Scientist: The target is a bacterial thioredoxin family protein; such proteins typically use a pair of cysteines for redox chemistry. The binder is a nanobody. Numbering runs sequentially along each chain, not by an antibody scheme.
Target sequence: MAPKSGAAIQVMGTGCASCHTLLENTQEAVRSLGLNVDVEYVQDMATIAGYGVMSLPALVVHGKVVSTGKVLKPAQIEALLKDGKE
Starting nanobody: QVQLQESGGGLVQAGDSLRLSCAASGRISYLPGAGWFRQAPGKEREFVAASYLKNEYADSVKGRFTISRNNAKNTVYLQMNSLKPEDTAVYYCVALIRDSYYDDDYDLYSFYWGQGTQVTVSS
What does the site look like?

Colleague: It is mostly greasy. Met45, Ala46, Ile48 and Ala49 on the target's helices sit beside loop residues Val53, Met54, Leu56 and Val71, with Ser18 and Ser55 adding polar spots. The nanobody covers it mainly with CDR3, where Phe111 fills the greasy patch and Tyr109 pairs backbone to backbone with Leu56. Both the structures and the effects of each change are inferred from a prediction model's own scoring of the interface; nothing here is measured.

Scientist: The first variant has two replacements, Tyr52Asp in CDR2 and Tyr106Ile in CDR3. Tyr52 lies against the target's Gln43 and Met45, Tyr106 against its Ser18 and Val71. What happens?

Colleague: It is predicted to boost binding, and both replacements join the baseline. Yet Asp52 and Ile106 only graze the residues their tyrosines covered, so the contacts don't explain the gain.

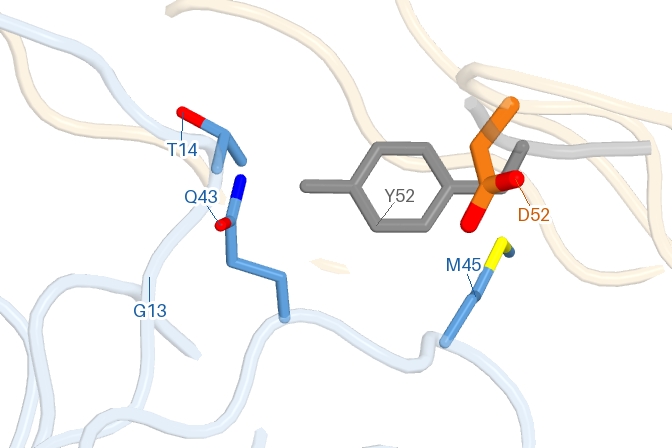
Tyr52Asp near the target's Gln43 and Met45, with the old side chain gray, the new one orange and the target blue. Dashes in these pictures mark polar contacts in a single prediction; only those that persist from model to model count as bonds in the text.

Scientist: Next come Leu53Ile in CDR2, and Leu108Ala and Phe111Asn in CDR3. Leu53 grazes Gln43, Leu108 rests on Gly69, and Phe111 is buried among Met45, Ile48, Val53, Met54 and Leu56.

Colleague: This variant scores far below the baseline in silico, so the baseline stands. The model finds no dependable placement for it, leaving no new contacts to read. A likely reason is that polar Asn111 cannot replace a large aromatic ring in a greasy patch.

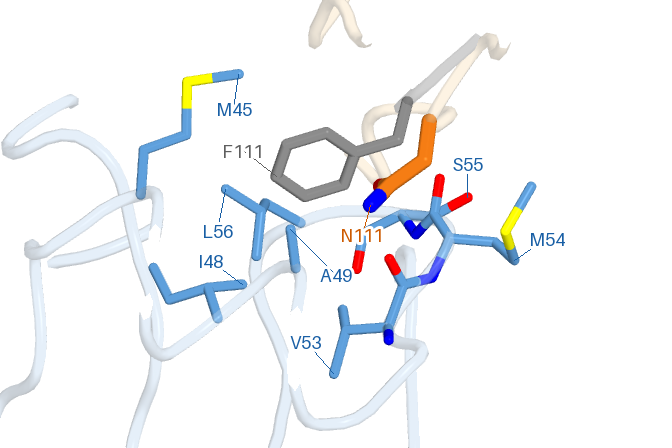
Phe111Asn, with the variant laid onto the earlier design's pose, near the target's Met45, Ile48, Val53, Met54 and Leu56.

Scientist: Now Tyr101Asp and Leu108Val, both in CDR3. Tyr101 has no steady contact with the target; Leu108 still sits on Gly69.

Colleague: The pair outperforms the baseline in silico and is carried forward. Val108 keeps the Gly69 contact and Asp101 still touches nothing steadily, while the binder's Trp113 loses its hold on Met54. Nothing in the contacts accounts for the improvement.

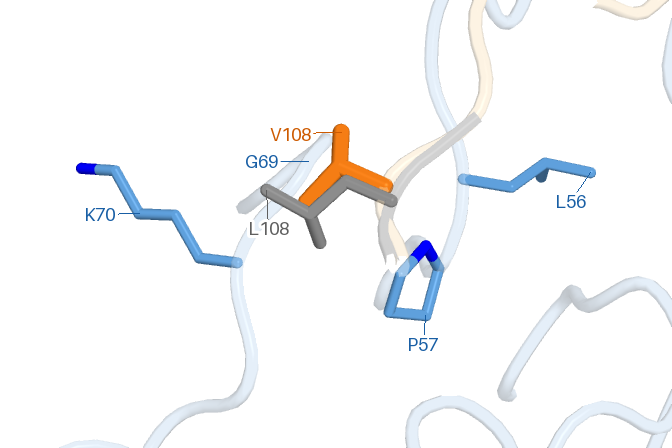
Leu108Val beside the target's Gly69, with Leu56, Pro57 and Lys70 nearby.

Scientist: What about Asp105Leu, Tyr109Lys and Ser110Asp in CDR3? Asp105 brushes Ser18. Tyr109 covers Thr14 and Cys16 besides its backbone pairing with Leu56, and Ser110 hydrogen-bonds to Ser55.

Colleague: Predicted binding drops sharply, and none of the three is kept. The pose is too uncertain to show what the new residues touch. Perhaps swapping an aromatic ring for a charged, flexible lysine at 109 costs part of the anchoring, though the three changes can't be separated.

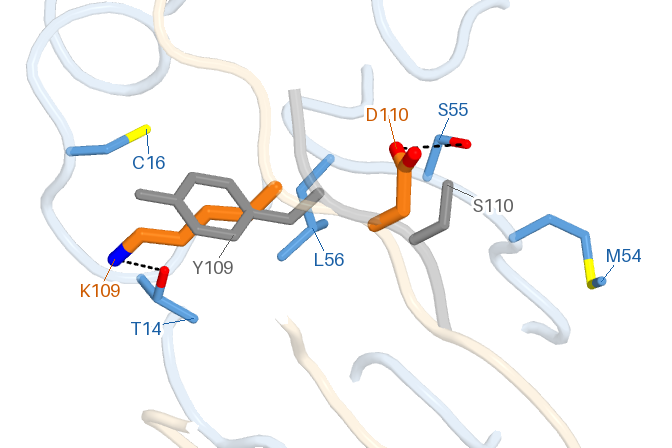
Tyr109Lys and Ser110Asp near the target's Thr14, Cys16, Ser55 and Leu56.

Scientist: Ile106Asn and Asp107Pro are neighbors in CDR3. Ile106 skims Ser18 and Val71; Asp107 lies against Cys16, and its backbone hydrogen-bonds to Ser18.

Colleague: Together they score below the baseline, which stays put. The contacts look healthy: Asn106 now rests on Val71, Pro107 keeps the backbone bond and also leans on Ser18, and Asp52 gains contact with Met45. One possible cost is proline's rigid ring, which limits the shapes the loop can take.

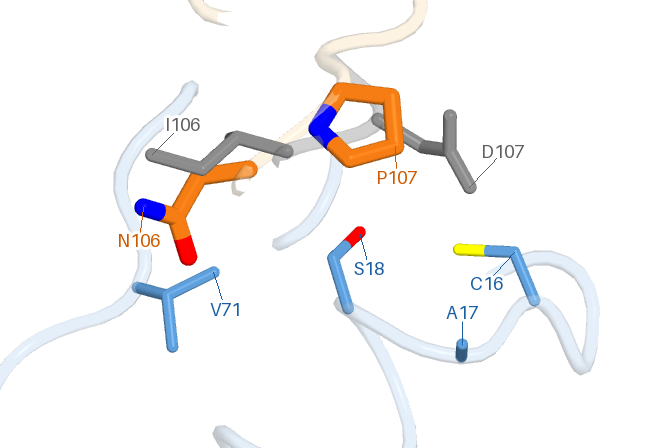
Ile106Asn and Asp107Pro near the target's Cys16, Ser18 and Val71.

Scientist: Asn55Asp in CDR2 and Asp103Pro in CDR3 come next. Neither original residue makes steady contact with the target.

Colleague: The variant scores level with the baseline, so the baseline is left unchanged. Asp55 and Pro103 don't reach the target steadily either, which fits the flat result.

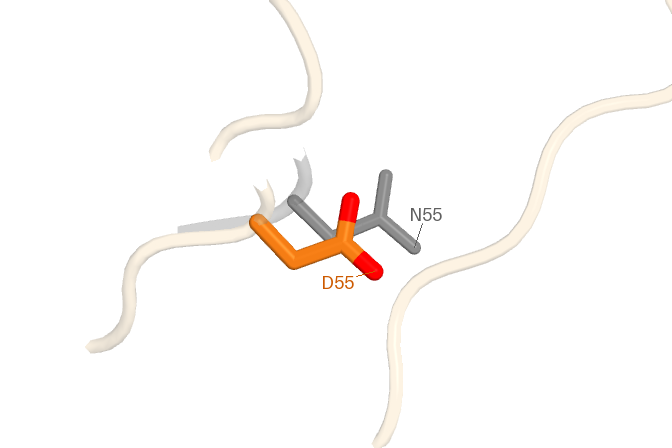
Asn55Asp, with no target residue close enough to be drawn.

Scientist: Then Asp104Glu joins Asp107Pro. Asp104 makes no steady contact, while Asp107 has its Cys16 contact and the backbone bond to Ser18.

Colleague: This one is predicted to diminish binding and is dropped. Glu104 remains off the target. Pro107 loses both earlier contacts and merely skims Leu56 and Pro57, again consistent with a rigid residue suiting this turn poorly.

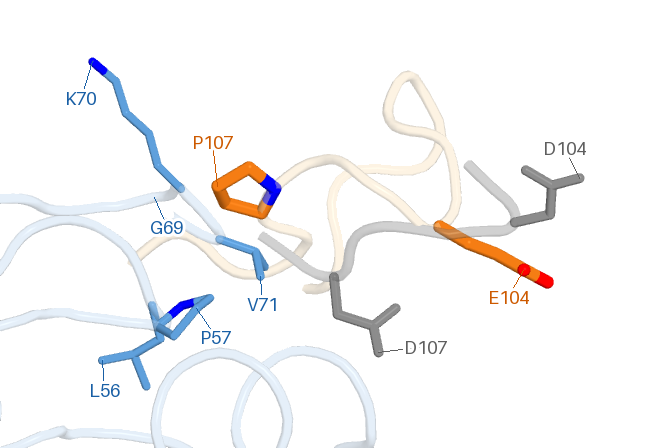
Asp104Glu and Asp107Pro, with the old binder laid onto the new pose, near the target's Leu56, Pro57 and Val71.

Scientist: Asp107Pro appears once more, with Tyr109Ala and Ser110Val. The old residues hold Cys16 and Ser18, then Thr14, Cys16 and Leu56, then Ser55.

Colleague: It underperforms by a wide margin in silico, and the baseline holds. No trustworthy arrangement emerges, so the new contacts are unknown. Ala109 lacks the bulk to cover what tyrosine covered, which may contribute alongside the other two changes.

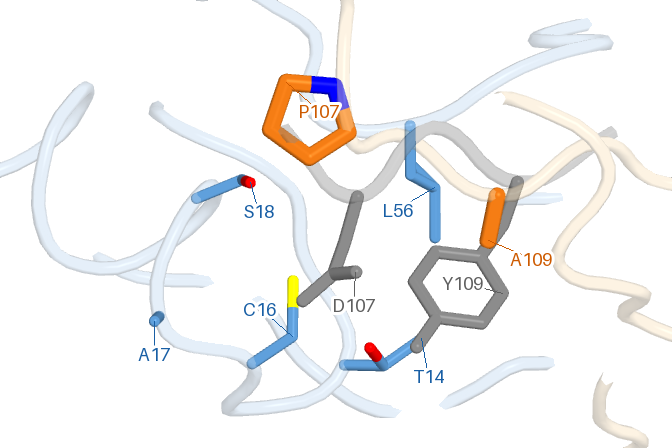
Asp107Pro and Tyr109Ala near the target's Thr14, Cys16, Ser18 and Leu56.

Scientist: Gly33Phe in CDR1 comes with Asp105Glu and Ser110Thr in CDR3. Gly33 just reaches Met45, Asp105 brushes Ser18, and Ser110 bonds to Ser55.

Colleague: The trio scores above the baseline and becomes the new one. Phe33 settles against Met45 and Ala46, Glu105 still brushes Ser18, and Thr110 gives up the hydrogen bond for light contact with Met54 and Ser55. Elsewhere, Phe37 reaches Gly50, Leu96 reaches Met45 and Ile106 firms up on Val71, while Phe111 lets go of Met45. The added greasy surface at 33 is a plausible cause, but not an isolated one.

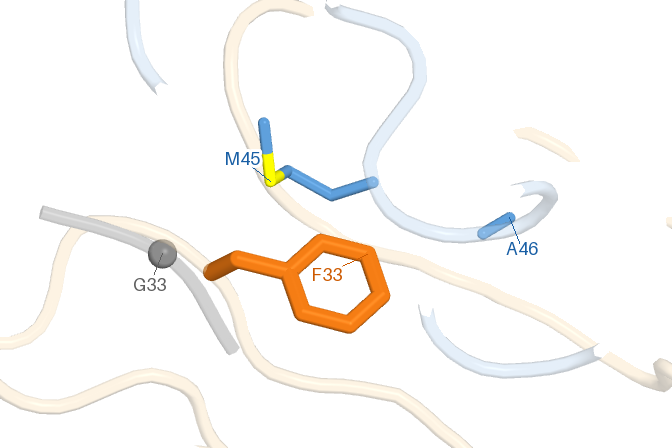
Gly33Phe against the target's Met45 and Ala46.

Scientist: On this new background, Ile106Asn and Asp107Pro are paired again. Ile106 rests on Val71, and Asp107 keeps only its backbone bond to Ser18.

Colleague: The pair falls far below the baseline in silico and is left out. Asn106 just skims Ser18 and Val71. Pro107 retains the backbone bond and gains contact with Cys16 and Ser18, so losing greasy contact at 106 may matter more than those gains.

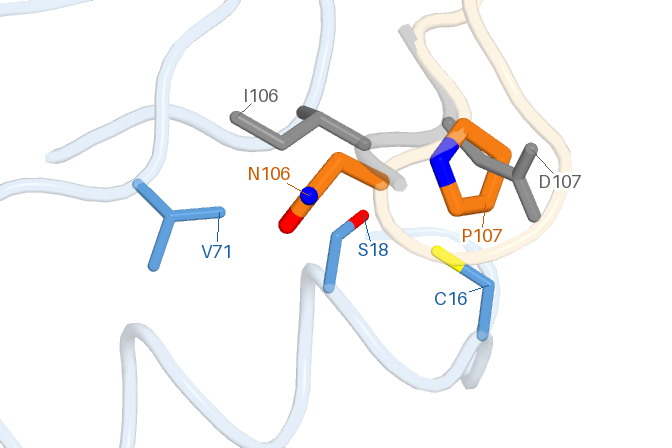
Ile106Asn and Asp107Pro near the target's Cys16, Ser18 and Val71, on the newer baseline.

Scientist: How about Asp107Pro with Thr110Asn? Asp107 has the Ser18 backbone bond; Thr110 lightly touches Met54 and Ser55.

Colleague: Binding is predicted to weaken greatly, and neither replacement is adopted. Asn110 does form a hydrogen bond to Ser55, but Pro107 loses the one to Ser18 and only grazes Ser18, Leu56 and Pro57. That lost bond is a reasonable suspect.

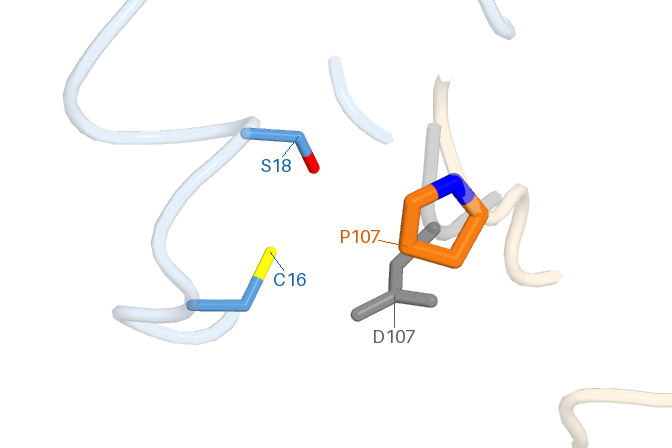
Asp107Pro near the target's Cys16 and Ser18.

Scientist: The next variant combines Leu53Arg, Ile106Asn and Thr110Asn. Leu53 has no steady contact now, Ile106 rests on Val71, and Thr110 lightly touches Met54 and Ser55.

Colleague: It scores below the baseline, which carries on unaltered. Arg53 finds no steady partner and Asn106 loses Val71, though Asn110 bonds to Ser55. Polar asparagine is probably a poor match for greasy Val71.

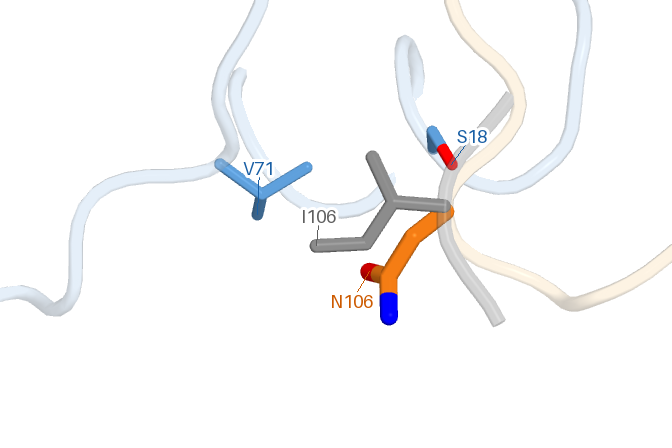
Ile106Asn near the target's Ser18 and Val71.

Scientist: Three CDR3 replacements follow: Tyr109Phe, Thr110Val and Phe111Met. Tyr109 covers Thr14 and pairs with Leu56, Thr110 has its light contacts, and Phe111 fills the space around Ile48, Ala49, Val53, Met54 and Leu56 while its backbone pairs with Met54.

Colleague: The variant underperforms in silico and isn't kept. Phe109 keeps both contacts and adds Cys16, and Val110 touches as lightly as before. Met111 keeps the backbone pairing but covers only Ala49 and Met54; Phe33 also loses Ala46, and Phe37 loses Gly50. Methionine's lack of an aromatic ring may explain the thinner coverage.

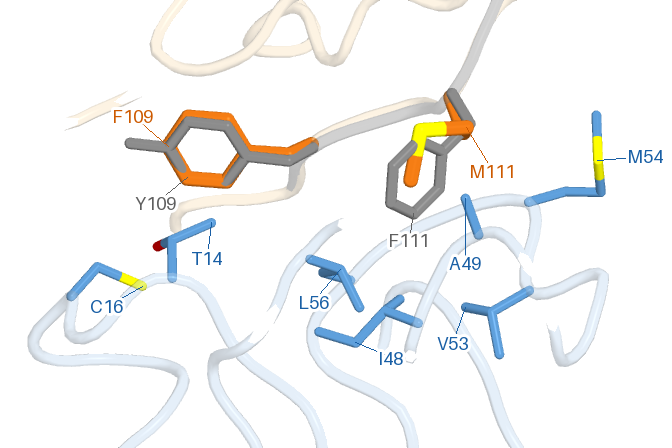
Tyr109Phe and Phe111Met near the target's Thr14, Ile48, Ala49, Val53, Met54 and Leu56.

Scientist: Phe33Gly returns the original glycine, together with Ile106Asn and Asp107Pro. Phe33 lies on Met45 and Ala46, Ile106 on Val71, and Asp107 has its backbone bond to Ser18.

Colleague: Predicted binding falls steeply, and the baseline remains. Gly33 only grazes Met45, and Leu96 loses that methionine too. Several contacts persist or appear: Asn106 on Val71, Pro107 bonded to and resting on Ser18, Asp52 hydrogen-bonded to Met45's backbone, and Val94 and Phe111 on Met45. Glycine has no side chain to replace the lost ring, a likely part of the cost.

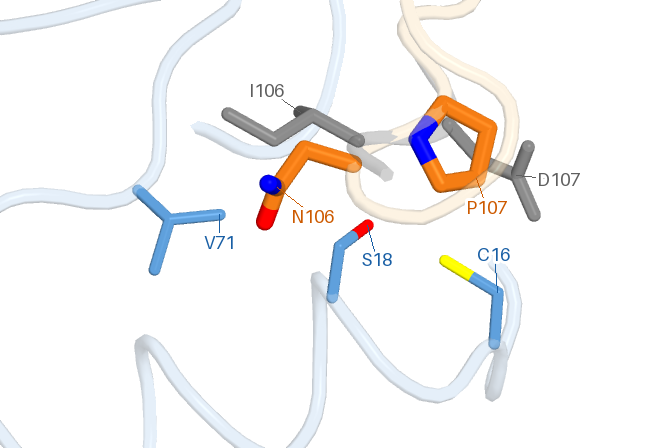
Ile106Asn and Asp107Pro near the target's Cys16, Ser18 and Val71, in the variant that also carries Phe33Gly.

Scientist: Does Phe33Gly fare differently with Asn55Asp and Ile106Asn? Phe33 and Ile106 have the contacts just described; Asn55 has none that is steady.

Colleague: No, it also scores far below the baseline, and all three are discarded. Gly33 grazes Met45, Asp55 stays clear of the target, and Asn106 loses Val71. Asp52 and Phe111 pick up Met45, and Leu96 shifts from Met45 to Thr14, but Phe37 loses Gly50 and Tyr109 loses Thr14. Less greasy surface at 33 and 106 fits the drop.

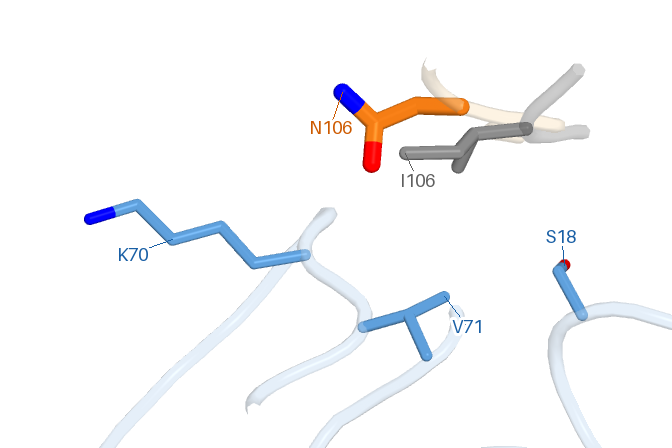
Ile106Asn near the target's Ser18, Lys70 and Val71.

Scientist: Tyr109Gln and Phe111Trp are next. Tyr109 covers Thr14 and pairs with Leu56, while Phe111 fills the greasy patch and pairs with Met54.

Colleague: This variant is predicted to diminish binding severely, so the baseline is retained. Its pose is unreliable and the new contacts can't be described. Tryptophan is aromatic but bulkier than phenylalanine, so it may not fit the same space.

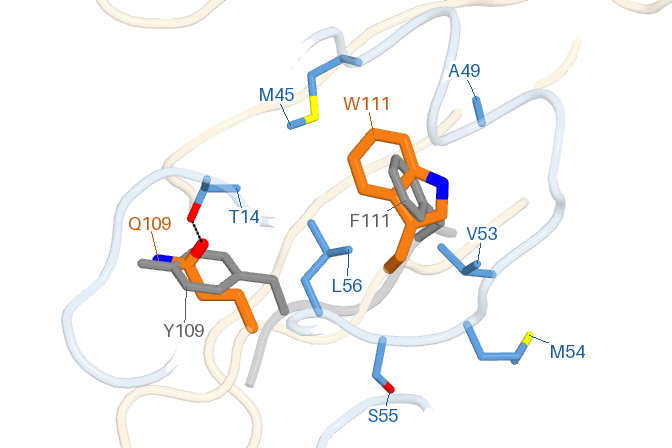
Tyr109Gln and Phe111Trp near the target's Thr14, Ala49, Val53, Met54 and Leu56.

Scientist: Now Phe33Tyr, Tyr102Phe and Asp107Gly. Phe33 touches Met45 and Ala46, Tyr102 nothing steadily, and Asp107 bonds to Ser18 through its backbone.

Colleague: It lands far below the baseline in silico, and nothing changes hands. Tyr33 keeps Met45 but loses Ala46, Phe102 stays idle, and Gly107 preserves the backbone bond. Phe37 and Leu96 lose Gly50 and Met45. Glycine's extra flexibility at 107 may be a cost, but the contacts alone don't settle it.

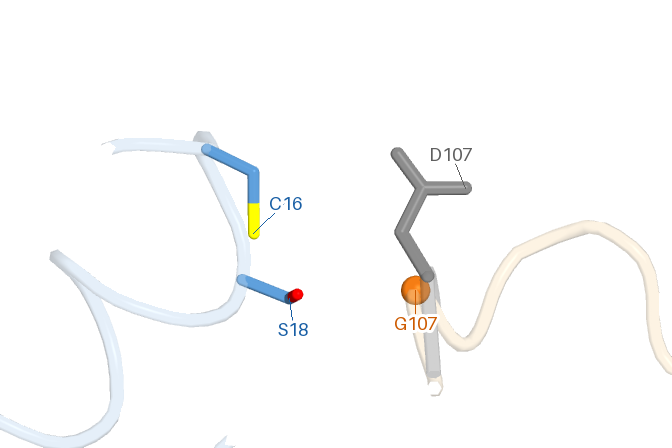
Asp107Gly near the target's Cys16 and Ser18.

Scientist: Thr110Ser and Phe111Leu? Thr110 lightly touches Met54 and Ser55; Phe111 has its broad greasy contacts and the Met54 pairing.

Colleague: The variant scores far lower than the baseline and goes no further. Ser110 regains a hydrogen bond to Ser55, and Leu111 keeps the pairing while touching Met45, Ala49 and Met54. It gives up Ile48, Val53 and Leu56, as might be expected of a smaller side chain without a ring. Phe37 trades Gly50 for Ala46, and Phe33 loses Ala46.

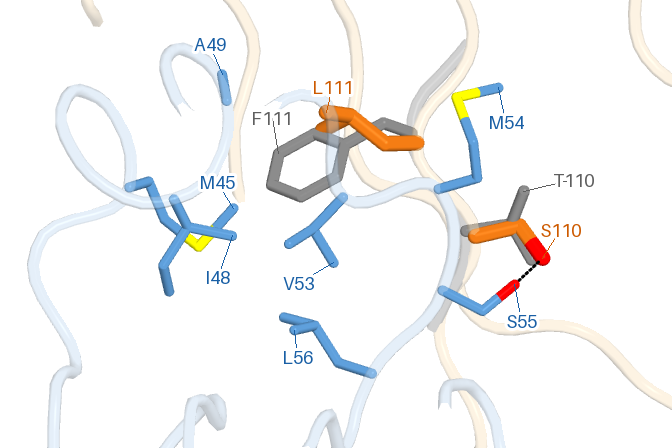
Thr110Ser and Phe111Leu near the target's Ile48, Ala49, Val53, Met54, Ser55 and Leu56.

Scientist: And Val108Asn, Tyr109Met and Phe111Leu together? Val108 sits on Gly69, and Tyr109 and Phe111 hold the places already described.

Colleague: They underperform heavily in silico, and the baseline is unchanged. With no convincing pose, the new contacts stay unknown. Two aromatic rings disappear at once, a plausible cause, though Val108Asn could contribute.

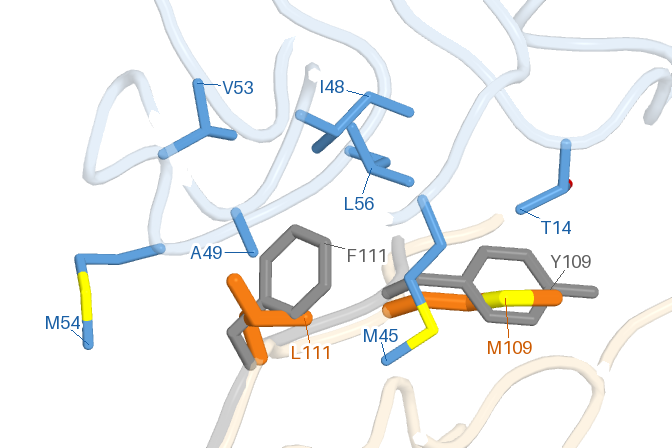
Tyr109Met and Phe111Leu near the target's Thr14, Ile48, Ala49, Val53, Met54 and Leu56.

Scientist: So which design is the overall best?

Colleague: The one carrying Gly33Phe, Tyr52Asp, Tyr101Asp, Asp105Glu, Tyr106Ile, Leu108Val and Ser110Thr. It is predicted to bind far better than the start, with moderate confidence in its interface.
Best design: QVQLQESGGGLVQAGDSLRLSCAASGRISYLPFAGWFRQAPGKEREFVAASDLKNEYADSVKGRFTISRNNAKNTVYLQMNSLKPEDTAVYYCVALIRDSDYDDEIDVYTFYWGQGTQVTVSS

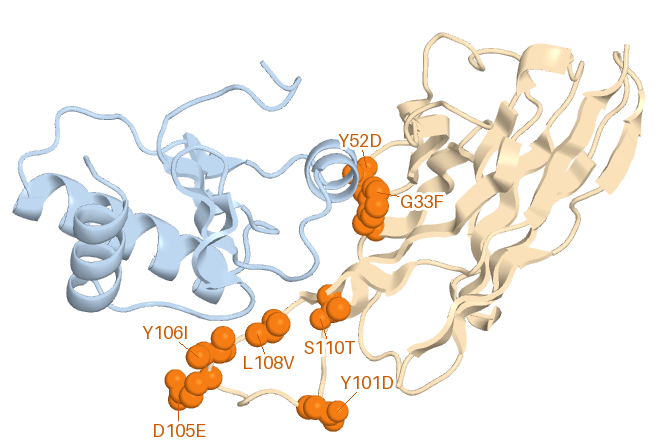
The whole final complex, with the target pale blue, the binder pale orange and the side chains that differ from the start as orange spheres.

Scientist: What does this target want from a binder?

Colleague: The predictions favor greasy, well-filled contact, led by CDR3. Every variant changes at least two residues, so these lessons are tendencies.

At 111, keep phenylalanine: Asn, Met, Leu and Trp all appear only in variants that score lower. At 109, tyrosine is the safest choice, since Lys, Ala, Gln, Met and even Phe come with losses. At 33, phenylalanine arrives with a gain, and variants with Gly or Tyr there fall far behind.

Near Val71, greasy Ile106 is favored over asparagine, which is in a losing variant each time. At 108, a mid-sized greasy residue such as valine suits Gly69; Ala and Asn appear in poor variants. Keep Asp107, because proline, and glycine in its one appearance, accompany losses even when the backbone bond to Ser18 survives.

At 110, threonine belongs to the best design, and regaining a hydrogen bond to Ser55 doesn't rescue any variant here. So avoid trading greasy or aromatic coverage for one polar contact, and avoid proline at 107. Positions such as 55 and 103, away from the target, seem to offer little either way.